# Mutating a minibinder against a putative heavy metal transporter

Target, from a putative heavy metal transporter of *Gluconacetobacter diazotrophicus*: MNSRARAIRNGLRHRKDGAMDAITLKIGGMTCDGCASAVQKALERTNGVSTASVSMTPAPRAAVTYDPNLATPATLCTAVQDAGYDVTV

Starting design, a 90-residue minibinder: SARELRRAIRKAIRDARKSIKKMERLLKKMGPSLDREALEDFRNVLKEMIKQMKSEESEEHLALIEKDAYKRMAAAEKAMRKIRAKMAAQ

The two are predicted to dock like this:
């Protein structure tokens, strides 16, 4: 492992144990208020998610804060896909 | 045409009601779980979409809702298949 990779790993791992990450997911197929609530609940049920806020305007999306030790962008996308919606980062 | 859309909407409502009945039968067999909560969400979304299809006046919006309702029904079928497989497994 080179010194650049080691420095990144040390700095990010230790600080992330006490900090949340944030991501915005672009969501397709939401046509109703109940759909937004269903996506929000699916994200909230995902291990490691602290908050999820779904907005329809200007475009359907979810703002998610999560513990990077417990969740990843991939696991968040899977939760949305399992709820039946299209998703991209 | 408006007549074709109205017929498609009536069919979509019937199909959504059938999907809801299937989900409700499965829910009766399930105890508390994250799978149960997810299936309840699918059912509640379809119930809301039926209300929307009955009340929406814009043909453009109706066509979008109809298309999305079939996506929700397909996702609900996939969810039920996974749940039934878990229940049948050891």
């Amino acid at each position: 492992m080179n010194s650049r990779a080691r420095a990144i790993r040390n700095g990010l791992r230790h600080r992330k144990d006490g900090a949340m990450d944030a991501i915005t997911l672009k969501i397709g197929g939401m046509t109703c208020d109940g759909c937004a609530s269903a996506v929000q609940k699916a994200l909230e049920r995902t291990n490691g998610v602290s908050t999820a806020s779904v907005s329809m305007t200007p475009a359907p999306r979810a703002a998610v804060t999560y513990d990077p030790n417990l969740a990843t962008p991939a696991t968040l996308c899977t939760a949305v896909q399992d709820a039946g919606y299209d998703v991209t980062v | 045409s408006a007549r074709e859309l109205r017929r498609a909407i009536r069919k979509a409502i019937r199909d959504a009601r059938k999907s809801i009945k299937k989900m409700e039968r499965l829910l009766k067999k399930m105890g508390p779980s994250l799978d149960r909560e997810a299936l309840e969400d699918f059912r509640n979304v379809l119930k809301e979409m039926i209300k929307q299809m009955k009340s929406e006046e814009s043909e453009e919006h109706l066509a979008l809702i109809e298309k999305d309702a079939y996506k929700r029904m397909a996702a609900a079928e996939k969810a039920m298949r996974k749940i039934r497989a878990k229940m049948a497994a050891q």

The target's site includes a loop (G29, T31, C32) leading into a helix (D33, G34, C35, A38, K41, R45). It also takes in a second helix (D82, A83), another loop (G84, Y85) and a strand (D86). The binder meets it with helix 2, which includes positions 34 to 52, and helix 3, which includes 64 to 82.

All structures and binding outcomes here are computed, not measured. Mutations are always in the binder, and each mutant is compared with the parent sequence, the best design so far.

## 1. L34->F, L64->F, K71->N

L34 rests against target R45, L64 grazes target T31, and K71 forms a salt bridge with target D86. Predicted affinity falls sharply, and the mutant cannot be placed reliably. Asparagine lacks the charge for that bridge, but either new ring could also be responsible.

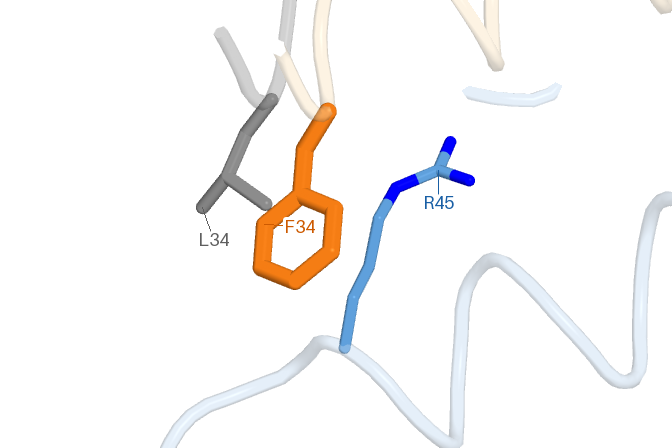
L34->F near target R45, with the old side chain gray, the new one orange and the target blue. Each close-up shows one of several predicted models, with close polar atoms joined by dashes; some don't hold up in repeat predictions, and the text doesn't count them.

## 2. E37->F

E37 only brushes target R45. This single mutation brings a large fall in predicted affinity and leaves the binding mode uncertain. An acid may help near the target's positive K41 and R45 even without close contact.

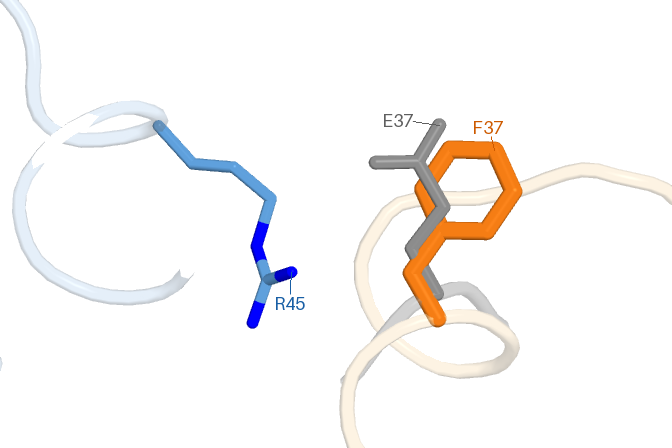
E37->F beside target R45.

## 3. E37->W, Q52->K, L64->S

Q52 lies against target C32, while E37 and L64 lightly touch target R45 and T31, respectively. Predicted affinity falls steeply, with no dependable placement. Another aromatic at 37 is a suspect, though the three effects cannot be separated.

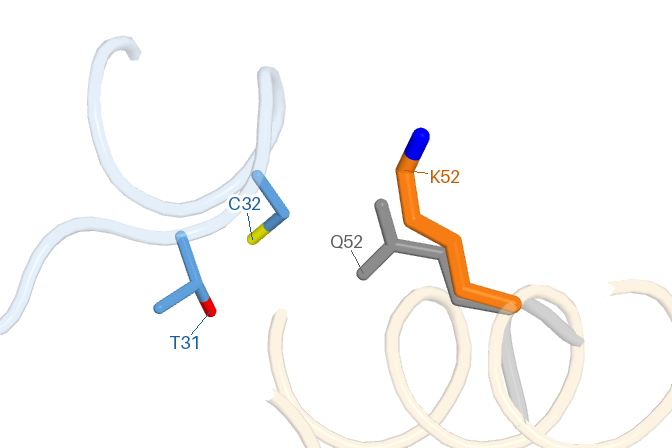
Q52->K with target T31 and C32, overlaid on the parent's pose.

## 4. E37->K

This mutation reverses the charge of E37, at the edge of target R45. Predicted affinity falls, though less than with phenylalanine, and the position on the target is unresolved. Losing the acid could explain both results, but charge alone does not explain why lysine is milder.

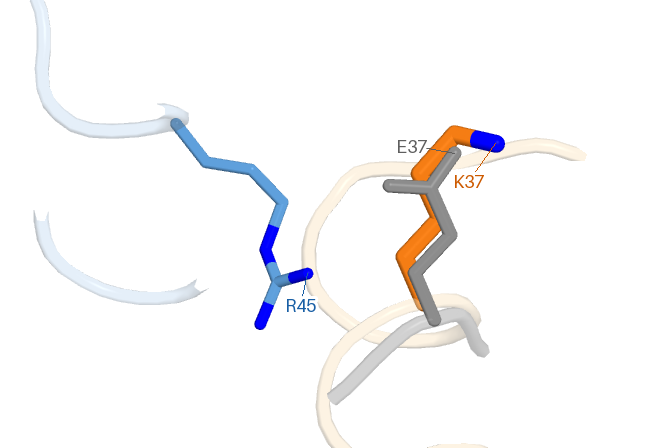
E37->K beside target R45.

## 5. E37->W, A38->D, V45->N

Binder E37 and A38 skim target R45, and V45 sits loosely among target C32, G34, C35, A38 and Y85. The fall in predicted affinity is large, and no trustworthy complex emerges. Besides the loss of E37, a polar amide may be ill suited to the largely nonpolar patch under position 45.

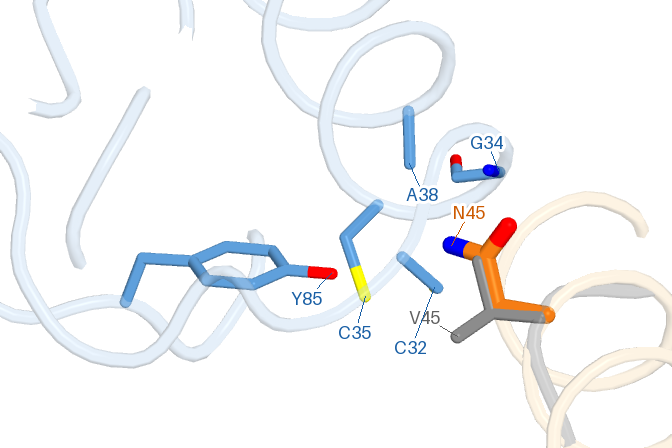
V45->N among target C32, G34, C35, A38 and Y85, overlaid on the parent's pose.

## 6. D41->Q, V45->F, R72->M

D41 forms salt bridges with target K41 and R45, and V45 lies near target C35. R72 hydrogen-bonds to the backbone of target G84 and leans on Y85. Predicted affinity falls a long way, and the docking is uncertain. Two charged anchors go at once, and phenylalanine may crowd the target helix.

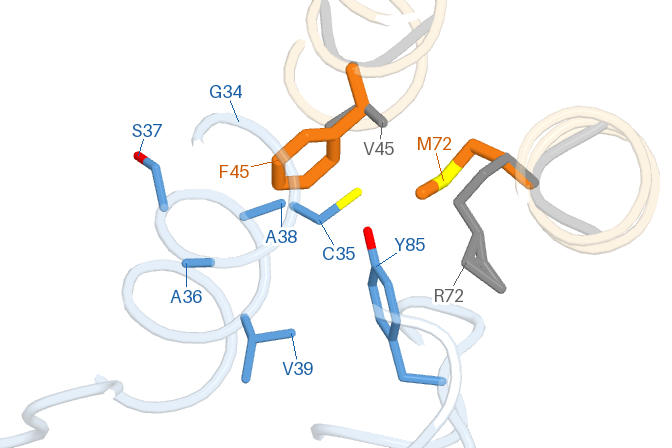
V45->F and R72->M with target G34 to V39 and Y85, overlaid on the parent's pose.

## 7. F42->R

F42 sits against target A83. With arginine there, predicted affinity falls sharply and the binder has no reliable placement. The methyl group of alanine probably favors a nonpolar partner over a charge.

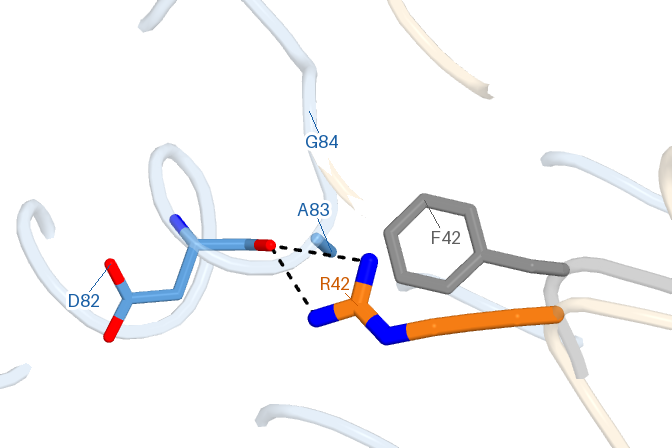
F42->R near target D82, A83 and G84.

## 8. A38->Q, D41->Q, R72->W

Binder A38 grazes target R45, D41 pairs with target K41 and R45, and R72 holds target G84 and Y85. Predicted affinity again falls heavily, without a settled pose. Glutamine cannot form salt bridges and tryptophan offers fewer hydrogen-bond donors than arginine, so several causes are plausible.

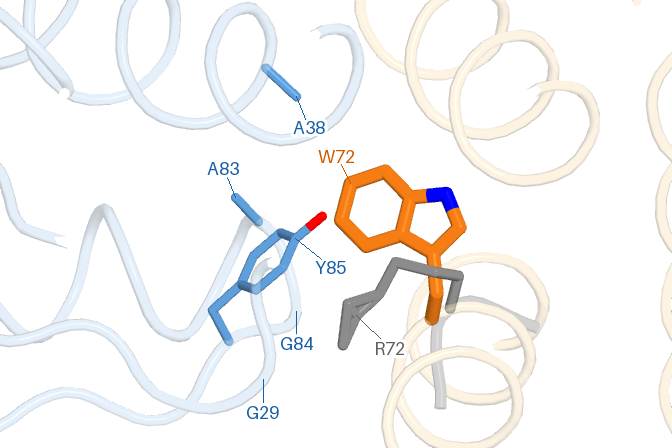
R72->W among target G29, A38, A83, G84 and Y85.

## 9. R72->L

Here R72 alone changes, the residue that bonds to target G84 and lies along Y85. A steep fall in predicted affinity follows, and the complex is poorly defined. Leucine is shorter and its side chain cannot donate hydrogen bonds, which suggests that arginine's reach and polar tip matter.

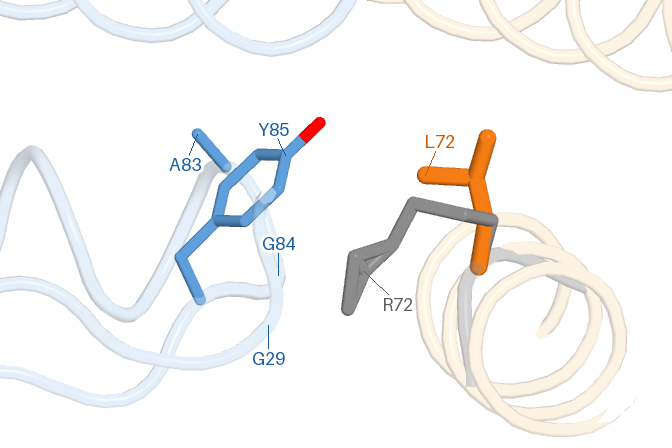
R72->L with target G29, A83, G84 and Y85, overlaid on the parent's pose.

## 10. E37->K, F42->D, D68->G

E37 borders target R45, F42 covers target A83, and D68 touches and hydrogen-bonds to target T31. Predicted affinity falls sharply, leaving no credible pose. E37->K alone costs less, so the charge at 42 or the helix-weakening glycine at 68 probably adds to the loss.

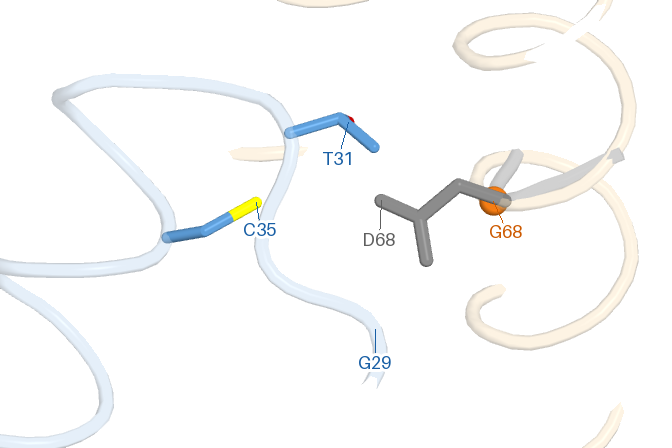
D68->G near target G29, T31 and C35, overlaid on the parent's pose.

## 11. D41->S, E48->L, L64->Y

D41 bridges target K41 and R45, E48 hydrogen-bonds to the backbone of target G34, and L64 skims target T31. The mutant's predicted affinity falls far below the parent's, and its placement is doubtful. Two carboxylates with polar partners are lost together, so neither can be singled out.

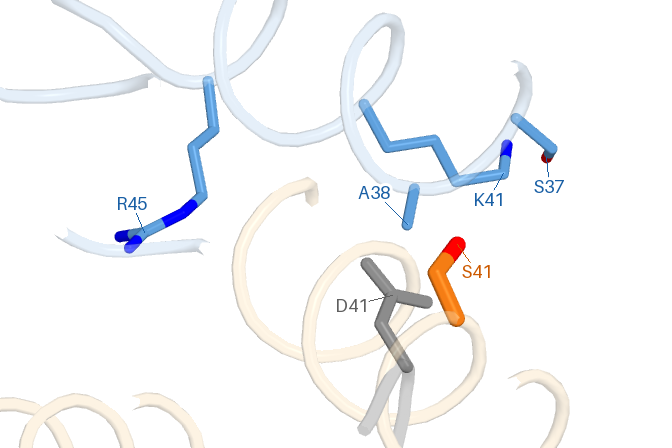
D41->S with target S37, A38, K41 and R45.

## 12. E37->W, E48->D, Q52->K

E37 lies near target R45, E48 bonds to target G34, and Q52 contacts target C32. Predicted affinity falls greatly, and no arrangement is convincing. This mutant shares E37->W and Q52->K with mutant 3, hinting at a common cause.

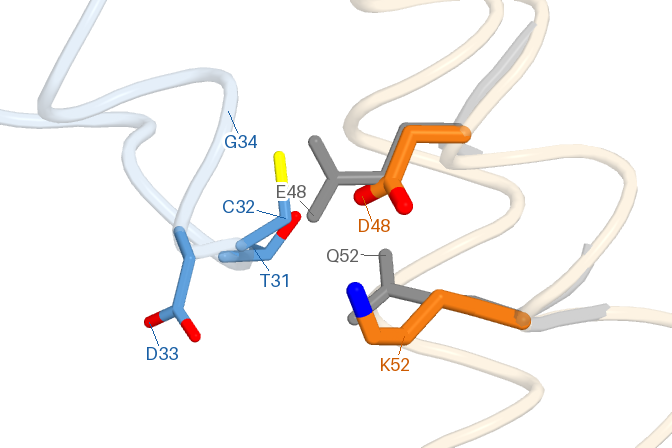
E48->D and Q52->K with target T31, C32, D33 and G34, overlaid on the parent's pose.

## 13. E48->D

On its own, this mutation shortens the acid that bonds to the backbone of target G34. Predicted affinity rises, and the mutant becomes the parent sequence.

D48 hydrogen-bonds to the backbone of both target D33 and G34. In this setting, the extra bond may outweigh the nearby like charge of D33. The result also points to the other two mutations as the trouble in mutant 12.

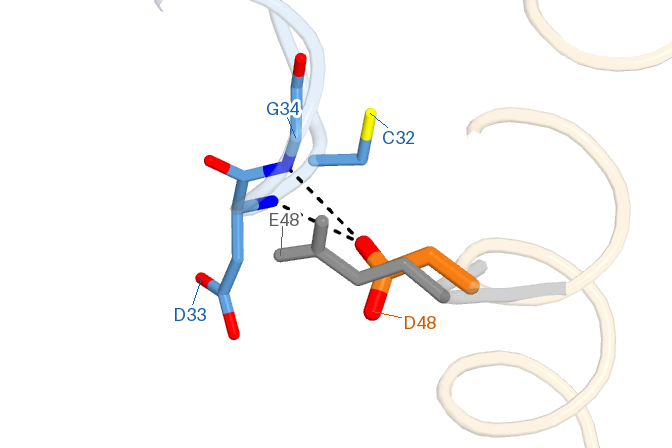
E48->D beside target C32, D33 and G34.

## 14. L34->D, D48->E, D68->H

L34 rests on target R45, and D48 bonds to the backbone of target D33 and G34. D68 touches target G29 and T31, with a hydrogen bond to the latter. Predicted affinity rises greatly, and all three mutations pass into the parent sequence.

D34 keeps the contact with target R45. The restored E48 lies against target C32 and bonds to G34, without the close approach to D33's charge. H68 keeps only target G29, while Q52 now hydrogen-bonds to target T31. Binder D41 gains contact with target A38, and V45 with target C35. Binder M49 and Q52 leave target C32, and binder K82 loses its salt bridge to target D82.

An acid at 34 plausibly suits the positive patch, and histidine may leave target T31 free for Q52, but no mutant isolates either effect.

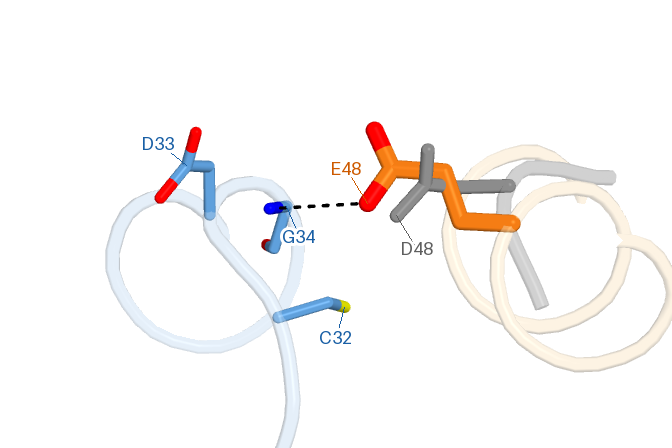
D48->E beside target C32, D33 and G34.

## 15. F42->A, R72->L, A75->S

F42 covers target A83, and A75 grazes target D82, A83 and G84. R72 now bonds to the backbone of target G29 and G84 and lies against G84 and Y85. Predicted affinity falls sharply.

A42 has no consistent contact, L72 merely brushes target A83 and G84, and D41 loses target A38. S75 gains a hydrogen bond to the backbone of target D82, apparently too little to compensate.

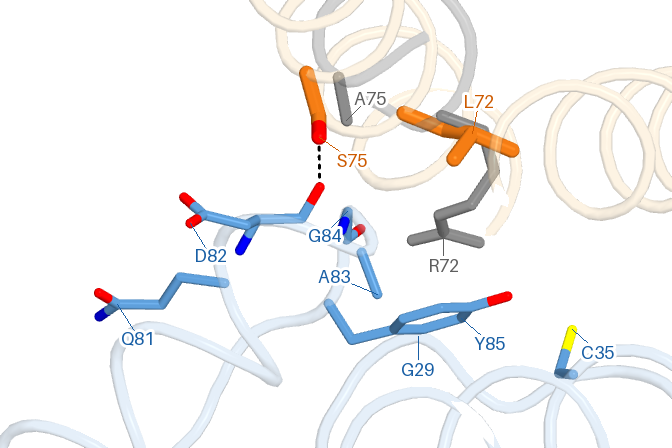
R72->L and A75->S with target G29, C35 and Q81 to Y85.

## 16. F42->L, E48->D, K82->R

F42 contacts target A83, E48 engages target C32 and G34, and binder K82 just reaches target D82. There is a large fall in predicted affinity.

R82 forms a salt bridge with target D82, but L42 only skims target A83 and D48 has no lasting contact. The benefit of aspartate in mutant 13 therefore seems to depend on its surroundings, although the smaller residue at 42 may also account for this loss.

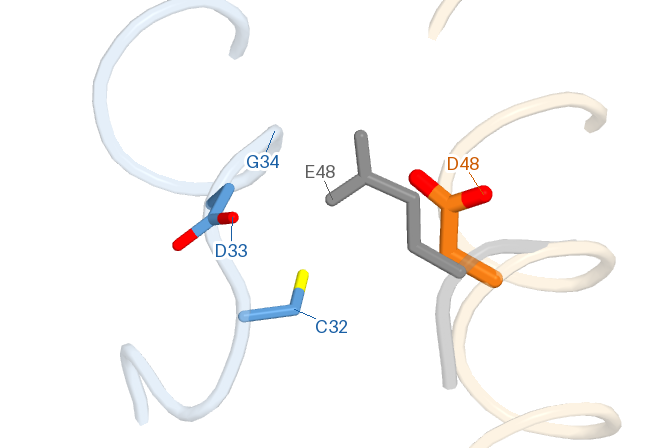
E48->D near target C32, D33 and G34.

## 17. E37->I

E37 still makes only slight contact with target R45. With isoleucine, predicted affinity falls steeply.

I37 grazes target K41 and R45, so the contacts explain little. Every replacement tried here removes a negative charge, which supports a longer-range electrostatic role.

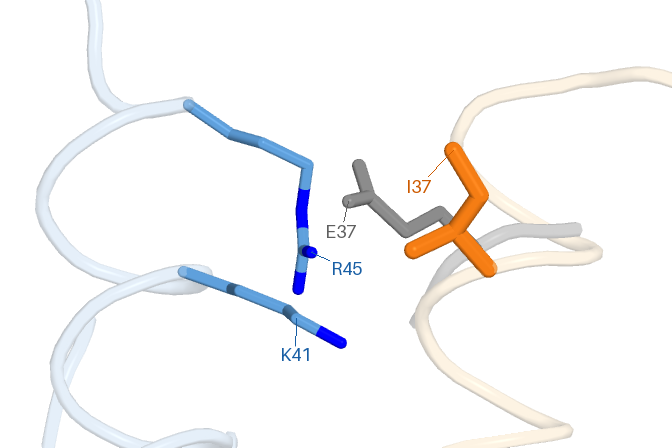
E37->I near target K41 and R45.

## 18. D41->Y

D41 touches target A38 and forms salt bridges with target K41 and R45. Predicted affinity falls by a wide margin.

Y41 lies against target S37, A38 and K41, and E37 picks up a salt bridge to target K41. The broader packing and new bridge apparently cannot replace one carboxylate serving two positive residues.

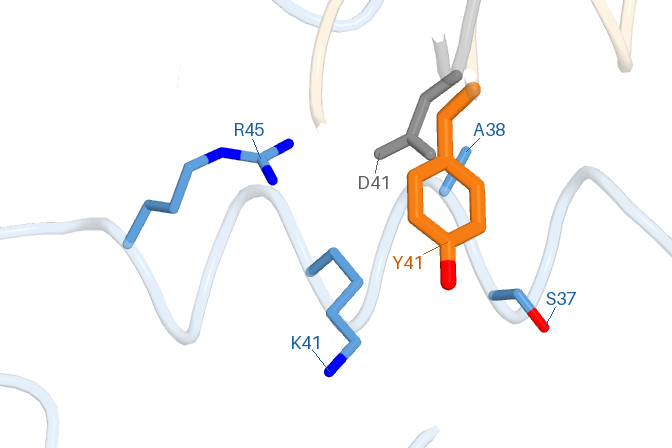
D41->Y with target S37, A38, K41 and R45.

## The best design

Mutant 14 is the best overall: SARELRRAIRKAIRDARKSIKKMERLLKKMGPSDDREALEDFRNVLKEMIKQMKSEESEEHLALIEKHAYKRMAAAEKAMRKIRAKMAAQ

It differs from the start only by L34->D and D68->H. Its predicted affinity is much higher, and its interface is modelled with confidence.

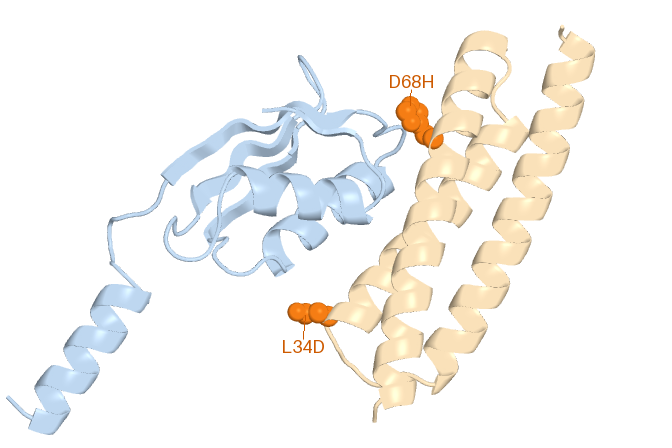
The final complex, with the target pale blue, the binder pale orange and the side chains that differ from the start as orange spheres.

## What this target wants

The predictions favor acids facing target K41 and R45. Binder D41 makes the salt bridges and E37 matters despite little contact, while D34 fits the pattern but is untested alone. They also favor a large nonpolar ring, F42, over target A83, and R72 reaching the backbone of target G29 and G84 beside Y85.

Around target G29 to C35, the best design uses a compact V45, the polar Q52 and H68, and an acid at 48 whose preferred length seems to depend on context. Binder K71 pairs with target D86. Apart from position 48, these choices are tested only in combination.

The predictions argue against removing the acids at 37 and 41, charging or shrinking position 42, and making 72 hydrophobic. New contacts at 75 or 82 do not rescue predicted affinity when these anchors are weakened.